# Side-chain replacements in a nanobody against ribonuclease HII

Target, ribonuclease HII: MPRSKTTSRTVSDRNYSVQDPPEEQVSAATRKLRMLRTLICDDSYECAARSSGARAIAGVDEVGRGSLFGPVVAAAVILPDRCRIEGLRDSKQLLPEERERYAEIVHQLAIAVAVEEVCAEVIDRVNIYQATRIAMTGAVGRLSPAPDHLLIDAMRLDLACAQTSIIYGDSLSISIAAASVVAKVHRDRLMCEMDRDYPAYGLASHKGYATPEHLSALLQHGPCVQHRRSFRPVVQSSLPWDEF

Starting nanobody, numbered sequentially along the chain: DVQLVESGGGLVQPGGSLRLSCAASGRTSSIYASGWFRQAPGKAREFVVAIIKGGATYDAVSLEGRFTISRDNAKNTVYLQINSLRPEDTAVYYCASARSVSRDRILYEDLYDYWGQGTLVTVSS

Here is the predicted structure of the unmutated complex.
Amino acid sequence: MPRSKTTSRTVSDRNYSVQDPPEEQVSAATRKLRMLRTLICDDSYECAARSSGARAIAGVDEVGRGSLFGPVVAAAVILPDRCRIEGLRDSKQLLPEERERYAEIVHQLAIAVAVEEVCAEVIDRVNIYQATRIAMTGAVGRLSPAPDHLLIDAMRLDLACAQTSIIYGDSLSISIAAASVVAKVHRDRLMCEMDRDYPAYGLASHKGYATPEHLSALLQHGPCVQHRRSFRPVVQSSLPWDEF
Amino acid sequence: DVQLVESGGGLVQPGGSLRLSCAASGRTSSIYASGWFRQAPGKAREFVVAIIKGGATYDAVSLEGRFTISRDNAKNTVYLQINSLRPEDTAVYYCASARSVSRDRILYEDLYDYWGQGTLVTVSS
């Protein structure tokens, strides 16, 4: 009794190897996200700093460097020793509802939390990189007790305090991850508040980033006082001869 | 910037109760702690109660638990409930808010960045 042939394979050339085809089929951004999800976010960096004599360890992170609108925001957080928050990671890897929940947990557990905003006018005057450093330094400066060790995502501040700069720090350090969700929730709420004040731009949805909706609104209405006028899409929207 | 507006002050009888309100407007996303302070005639301003973003509350031990803070996030409003009012509770009551939380400084004025104009509570004899 013959069995029916059940498989019709997409043509796979006999010379075709299956090694690494999945990575060729996905964007660089998707491959980076997959790698980031393999990282373990825990208190290992905090423990190492404590073993070196640190007593007040702050995690520092920022959000909004790429936005066309409003301030860049930095947060600084001091967590208790051996703090554990299951599932906490980089805010960009979390759903909005998860970010809100983790931010609430951080506020319940943290010894200290500070947030600093640096407005668009200052960003235009000094540039986004220096404005980010100003925001981070300001957030750290508002903490009590004053931290004696900073854990910072891939950046160093001009402070005498001991610092550990951690590549992918918001995926590796619970303190940096805590600062990440605090900063993200803060800036998102601020953009929703600003959407009520500046309803023409759709800020509640895109948070000021250069989406098609935001760029279209810039062409139609021009920039407002909260736009970062040194950023290229904003400069282009103000020219008398607008490009498509 | 945050603007704070207190309301609910007035003349009350000893043993009565009163609820003060503090409505916040402007950049309310900046509020990480809210507190009430008071200043009696001829005295320094003193801490009464505070609430932080995570929900923990703090109260001055000397006030014997007669003062309770609560928050309505939908209205951006904090409340001060005052029970068992006494003549020594006569003061101007100030609402304050802070852009940061430091648990060791919640009782001190220097944590708070924004202040209301104050509302007078008078407890008659």
């Amino acid at each position: 009794m013959p069995r029916s042939k059940t498989t019709s394979r997409t043509v796979s050339d006999r010379n075709y190897s299956v090694q690494d085809p999945p990575e060729e089929q996905v964007s660089a951004a998707t491959r980076k996200l997959r790698m980031l999800r393999t990282l373990i976010c825990d208190d290992s960096y905090e423990c190492a700093a404590r073993s070196s004599g640190a007593r007040a360890i702050a995690g520092v992170d920022e959000v909004g460097r790429g936005s066309l609108f409003g301030p860049v925001v930095a947060a600084a957080v001091i967590l208790p020793d051996r703090c554990r928050i299951e599932g906490l990671r980089d805010s960009k890897q979390l759903l909005p509802e998860e970010r809100e929940r983790y931010a609430e947990i951080v506020h319940q557990l943290a010894i200290a939390v500070a947030v600093e905003e640096v407005c668009a006018e200052v960003i235009d005057r000094v540039n986004i990189y220096q404005a980010t450093r100003i925001a981070m330094t300001g957030a750290v400066g508002r903490l009590s007790p004053a931290p004696d060790h900073l854990l910072i995502d891939a950046m160093r501040l001009d402070l005498a305090c001991a610092q550990t700069s951690i590549i992918y720090g918001d995926s590796l350090s619970i303190s940096i991850a805590a600062a990440s969700v605090v900063a993200k929730v803060h800036r998102d709420r601020l953009m929703c508040e600003m959407d009520r004040d500046y309803p023409a731009y759709g800020l509640a949805s895109h948070k000021g980033y250069a989406t098609p909706e935001h760029l279209s609104a810039l062409l139609q209405h021009g920039p407002c006082v909260q736009h970062r006028r040194s950023f290229r899409p904003v400069v282009q929207s103000s020219l008398p001869w607008d490009e498509f | 910037d945050v603007q704070l507006v207190e309301s609910g002050g007035g003349l009350v009888q000893p043993g009565g109760s009163l609820r003060l309100s503090c409505a916040a407007s402007g950049r309310t996303s900046s509020i990480y702690a809210s507190g009430w302070f008071r200043q009696a005639p001829g005295k320094a301003r003193e801490f009464v109660v505070a609430i932080i973003k995570g929900g923990a509350t703090y109260d001055a031990v000397s006030l014997e638990g007669r003062f309770t803070i609560s928050r309505d996030n939908a209205k951006n409003t904090v409340y001060l409930q005052i029970n068992s009012l006494r003549p020594e509770d006569t003061a101007v009551y100030y609402c304050a808010s802070a852009r940061s939380v430091s648990r060791d400084r919640i009782l001190y004025e220097d944590l708070y960045d924004y202040w209301g104009q104050g509302t007078l509570v008078t407890v008659s004899s």

All structures and all gains or losses in binding described here come from computation, and none has been checked by experiment.

## Round 1: R99→S and S100→T

Together, these CDR3 replacements are predicted to impair binding, so the starting design stays. R99 forms a salt bridge with target E116 and lies against target R142 despite their like charges. Serine hydrogen-bonds to R142 but gives up the bridge, while T100 adds R142 to its existing contact with target A114. The binder also loses its D113 bridge to R142 and hydrogen bonds from S29 and D104, which probably outweighs the gains.

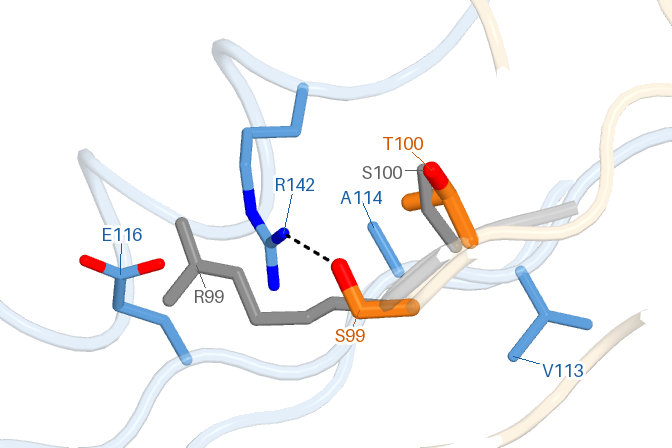
R99→S and S100→T near target E116, R142 and A114, with old side chains gray, new ones orange and target residues blue. Here and below, any dashes link polar atoms that lie close in one sampled model; some don't hold up in repeat predictions, and the text doesn't count them.

## Round 2: R27→S and I52→L

The pair is predicted to impair binding sharply and is discarded. In CDR1, R27 bridges to target E117 and rests against L190, whereas the short, neutral serine only grazes target E193. In CDR2, I52 has a marginal contact with target H107 that leucine does not keep. The lost charge pair is a plausible contributor.

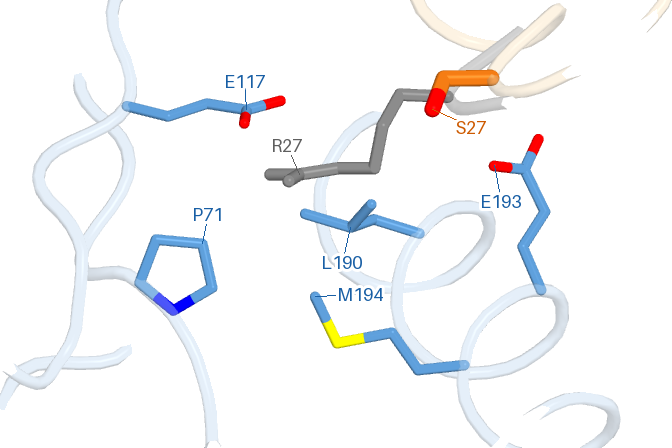
R27→S beside target E117, L190 and E193.

## Round 3: V101→P and S102→N

A large predicted impairment of binding rules out these CDR3 replacements. V101 pairs backbone to backbone with target strand residue V113, and S102 hydrogen-bonds to the backbone of target S144. The variant cannot be placed reliably, so its contacts are unknown. Proline lacks an amide hydrogen and restricts the backbone, which could disrupt the strand pairing.

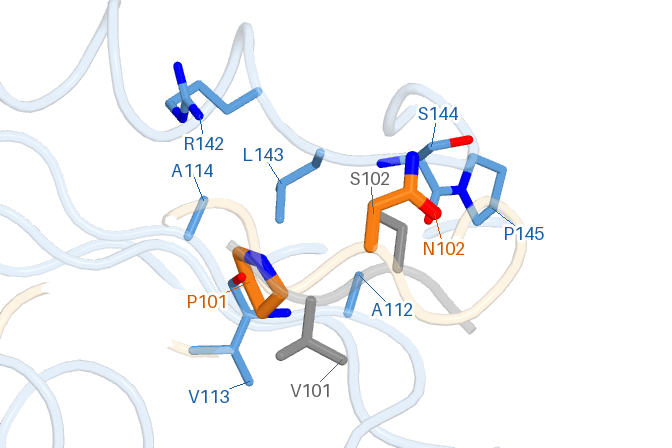
V101→P and S102→N, superposed on the earlier design's pose, near target V113 and S144.

## Round 4: R103→Q

This single CDR3 replacement is predicted to impair binding, and arginine stays. R103 hydrogen-bonds to the backbone of target H107, Q108 and A110, where a helix ends, and also pairs with I111. Glutamine keeps the A110 and I111 contacts but loses the others, and the binder's R99 bridge to E116 lapses. Arginine's long, positive side chain seems better suited to the exposed carbonyls of a helix end.

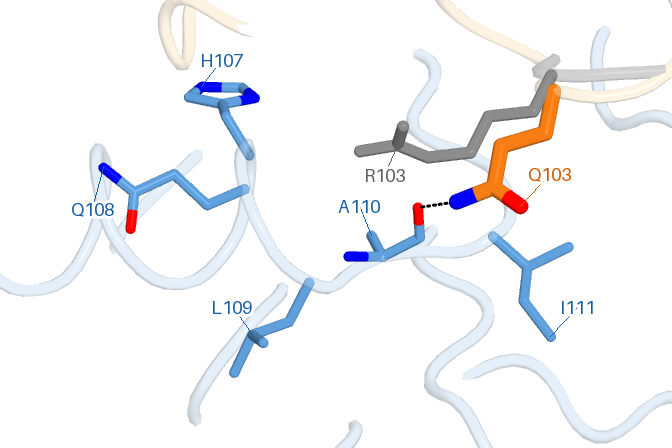
R103→Q beside target H107, Q108, A110 and I111.

## Round 5: R27→D and D104→E

Binding is predicted to be greatly impaired, and neither replacement is kept. The first puts a negative charge where R27 pairs with acidic target E117. The second lengthens a CDR3 side chain that hydrogen-bonds to target S144. Charge repulsion or a poorer fit could be responsible, but the modelled complex is too uncertain to tell.

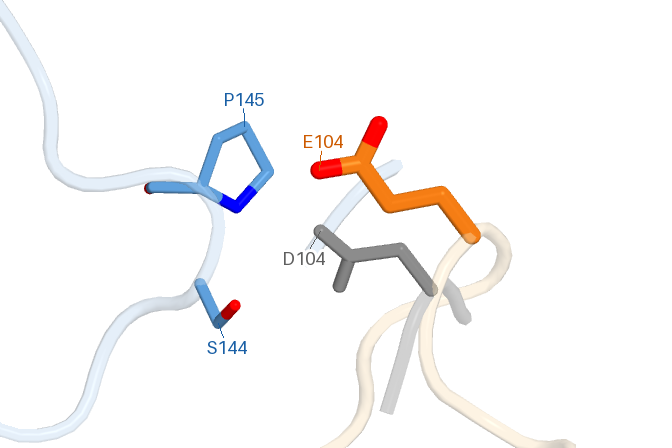
The binder's D104→E beside target S144 and P145.

## Round 6: A56→N

This CDR2 replacement is predicted to improve binding and becomes part of the best design so far. Alanine makes no lasting contact, while the larger, polar asparagine brushes target H107 and Q108. Meanwhile, the binder loses its S29 hydrogen bond to H186 and its R99 bridge to E116. The contacts do not readily explain the gain.

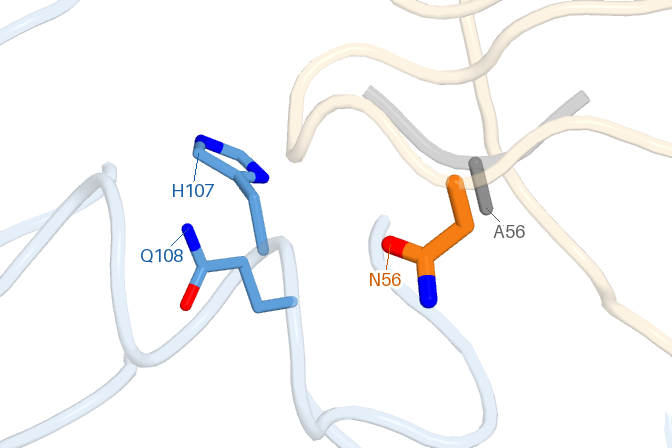
A56→N near target H107 and Q108.

## Round 7: S30→P and G54→A

Compared with the N56 design, this pair is predicted to impair binding severely and is dropped. S30 in CDR1 lightly touches target H186, and G54 in CDR2 skims target E104, H107 and Q108. No dependable binding arrangement emerges for the variant. Both replacements limit backbone freedom, so either might distort its loop.

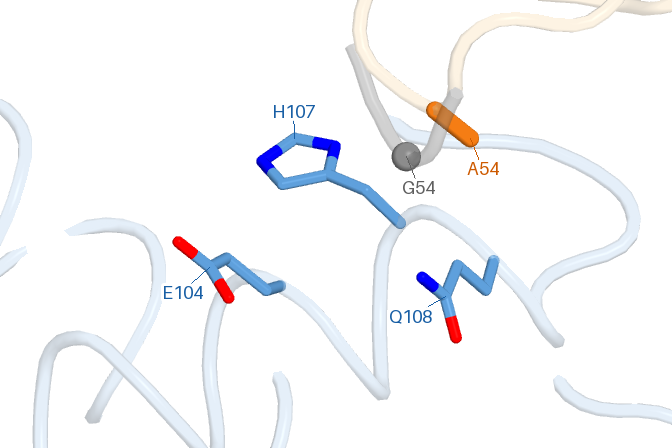
G54→A near target E104, H107 and Q108.

## Round 8: S102→N and D104→I

These CDR3 replacements are rejected, as they are predicted to impair binding heavily. Asparagine preserves serine's contacts with target S144. Isoleucine cannot make aspartate's hydrogen bond to S144 and only brushes target P145. That points toward position 104, although neither replacement is tested alone.

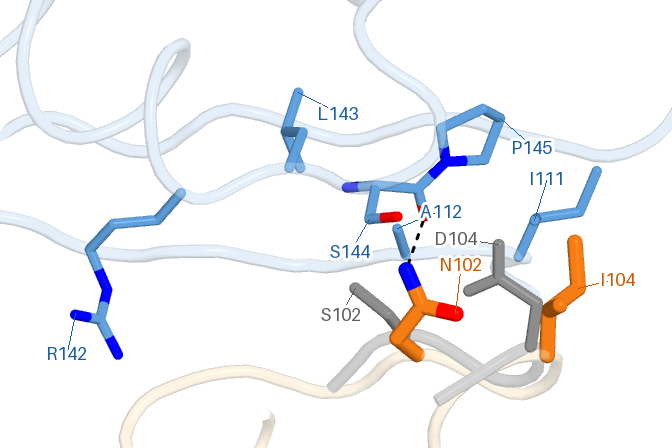
S102→N and D104→I beside target S144 and P145.

## Round 9: K53→R

Predicted binding is essentially unchanged, so the best design so far keeps its lysine. Both side chains extend from CDR2 to lie against target H107, and both place a positive charge near target R189. The binder's R103 regains a hydrogen bond to the H107 backbone, without evident benefit.

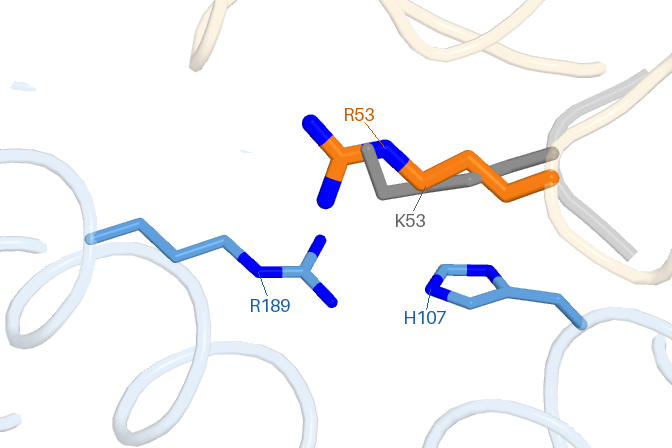
K53→R between target H107 and R189.

## Round 10: S29→Y and K53→R

This combination is predicted to improve binding, and both replacements are carried forward. In CDR1, S29 hydrogen-bonds to target E193. Tyrosine trades that bonding for broad contact along the target helix at H186, R189, L190 and E193, while binder R27 loses touch with L190. R53 keeps lysine's contacts and made no difference alone, so the aromatic ring covering the helix probably supplies the gain.

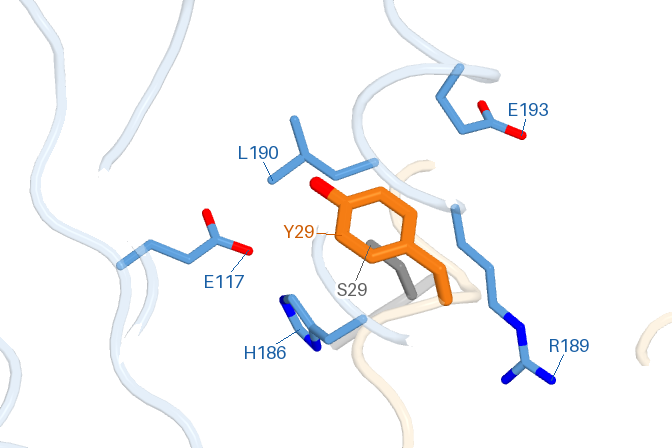
S29→Y against target H186, R189, L190 and E193.

## Round 11: R27→N

Set against the design carrying Y29, R53 and N56, asparagine is predicted to impair binding and is not adopted. It removes the salt bridge to target E117 and makes no stable contact in return. This isolated replacement supports the value of a positive charge near E117, consistent with rounds 2 and 5.

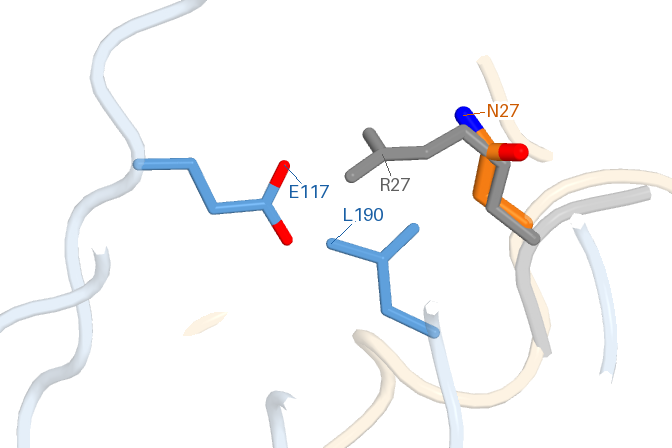
R27→N near target E117 and L190.

## Round 12: Y32→H and R103→G

The prediction is a severe impairment of binding, and both original residues stay. Y32 in CDR1 sits against target H107 and V115 and hydrogen-bonds to H186. Histidine has less reach, while glycine removes the whole side chain that R103 offers to the target's helix end. The variant has no trustworthy placement, and the two effects cannot be separated.

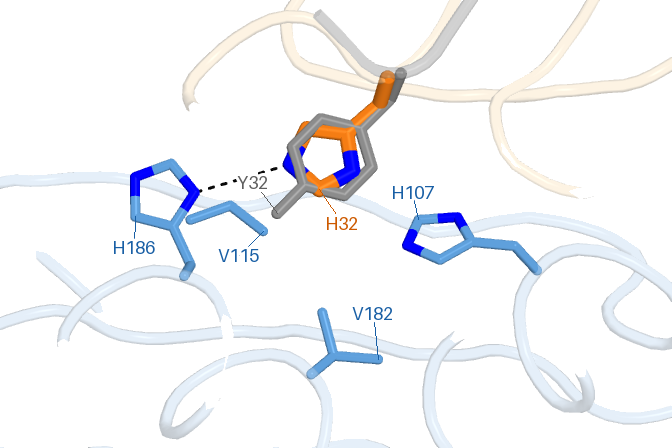
Y32→H among target H107, V115 and H186.

## Round 13: S30→N and R103→S

These replacements are also predicted to impair binding greatly and are set aside. N30 adds only a faint contact with target E117 to that with H186. S103 retains backbone pairing with target I111 but loses the side-chain contact there and the hydrogen bonds to Q108 and A110. The binder's R99 bridge to E116 returns without rescuing the design. As in round 4, backbone pairing at 103 appears insufficient.

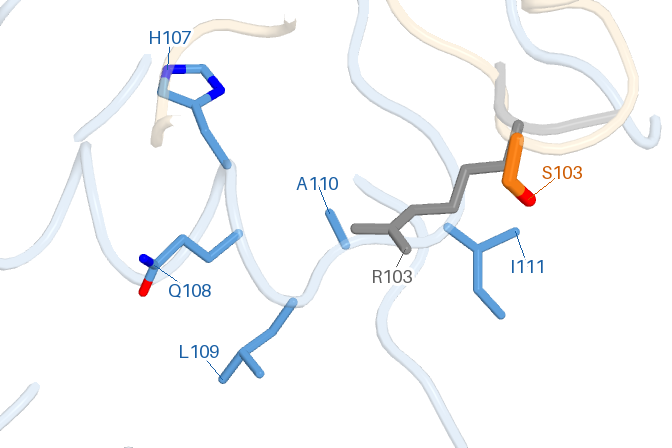
R103→S beside target Q108, A110 and I111.

## Round 14: R99→F and D104→S

With binding predicted to be strongly impaired, this CDR3 pair goes no further. Phenylalanine removes the like-charge pairing with target R142, but makes only glancing contact with it and V115. S104 loses aspartate's hydrogen bond to target S144, and binder Y29 loses contact with E193. Relieving repulsion evidently does not make up for the looser fit.

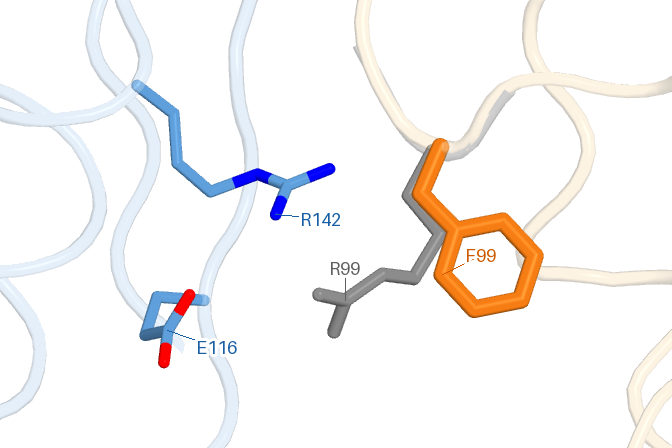
R99→F near target E116 and R142.

## Round 15: Y29→I and D113→S

The best design so far is retained, because these replacements are predicted to impair binding markedly. Isoleucine keeps none of tyrosine's contacts along the target helix, and serine in CDR3 loses the salt bridge from binder D113 to target R142. The nanobody also settles in a different orientation, so these losses may partly reflect the overall shift.

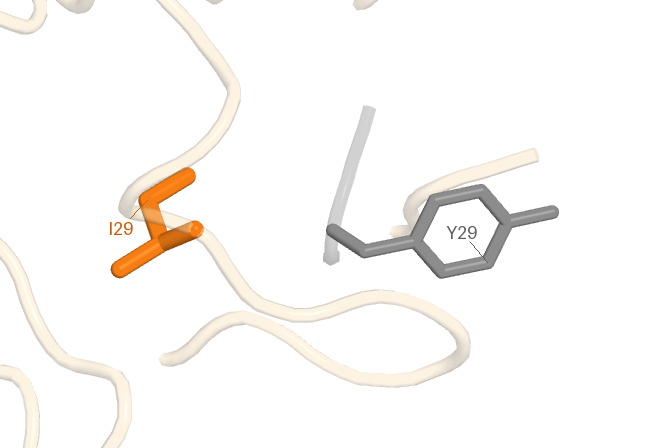
Y29→I, with the old binder superposed on the new pose and no target residue near enough to draw.

## Round 16: S30→R and V101→Y

Predicted binding improves with this pair, and both replacements are kept. Where S30 only brushed target H186, R30 forms a salt bridge with E117, taking over from binder R27. Y101 preserves valine's backbone pairing with target V113, hydrogen-bonds to the side chain and backbone of H107, and nestles against H107, A110, A112 and V113. Binder Y32 also regains contact with V113. Tyrosine appears to fill space between the target's helix and strand, but either replacement could account for the gain.

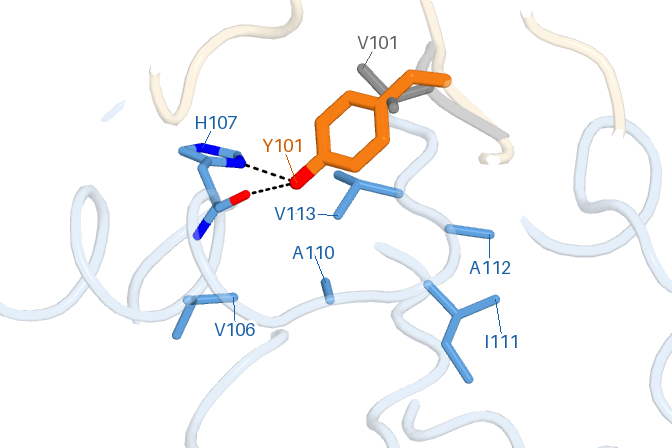
V101→Y among target H107, A110, A112 and V113.

## The final design

The best design overall carries S29→Y, S30→R, K53→R, A56→N and V101→Y: DVQLVESGGGLVQPGGSLRLSCAASGRTYRIYASGWFRQAPGKAREFVVAIIRGGNTYDAVSLEGRFTISRDNAKNTVYLQINSLRPEDTAVYYCASARSYSRDRILYEDLYDYWGQGTLVTVSS

It is predicted to bind far better than the starting nanobody, with a confidently modelled interface that again includes the bridge from binder R99 to target E116.

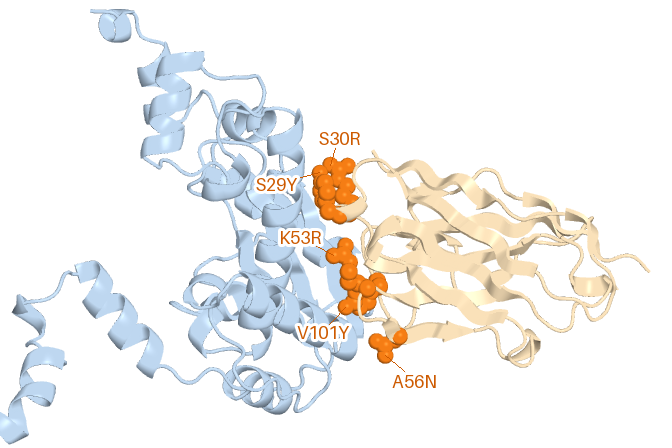
The final complex, with the target pale blue, the binder pale orange and the replaced side chains as orange spheres.

## What this target wants from a binder

The predictions favor a CDR3 whose backbone pairs with target V113 and I111 through positions 101 and 103, with arginine at 103 reaching the neighboring helix end. They also favor tyrosines that combine broad contact with polar groups: Y29 along the H186 to E193 helix face, Y32 between H107, V115 and H186, and Y101 beside H107 and A112.

The favored charge pattern places an arginine near target E117, from position 27 or 30, with binder R99 facing E116 and binder D113 facing R142. Small polar residues, S102 and D104, hold target S144. Position 53 accepts lysine or arginine, and asparagine is preferred to alanine at 56 for reasons that remain unclear.

The clearest things to avoid are shortening R103 and leaving E117 without a positive partner. Proline at 30 or 101, alanine at 54, and replacements of Y32, R99, D104 or D113 also look unfavorable, though each was tested only alongside another change.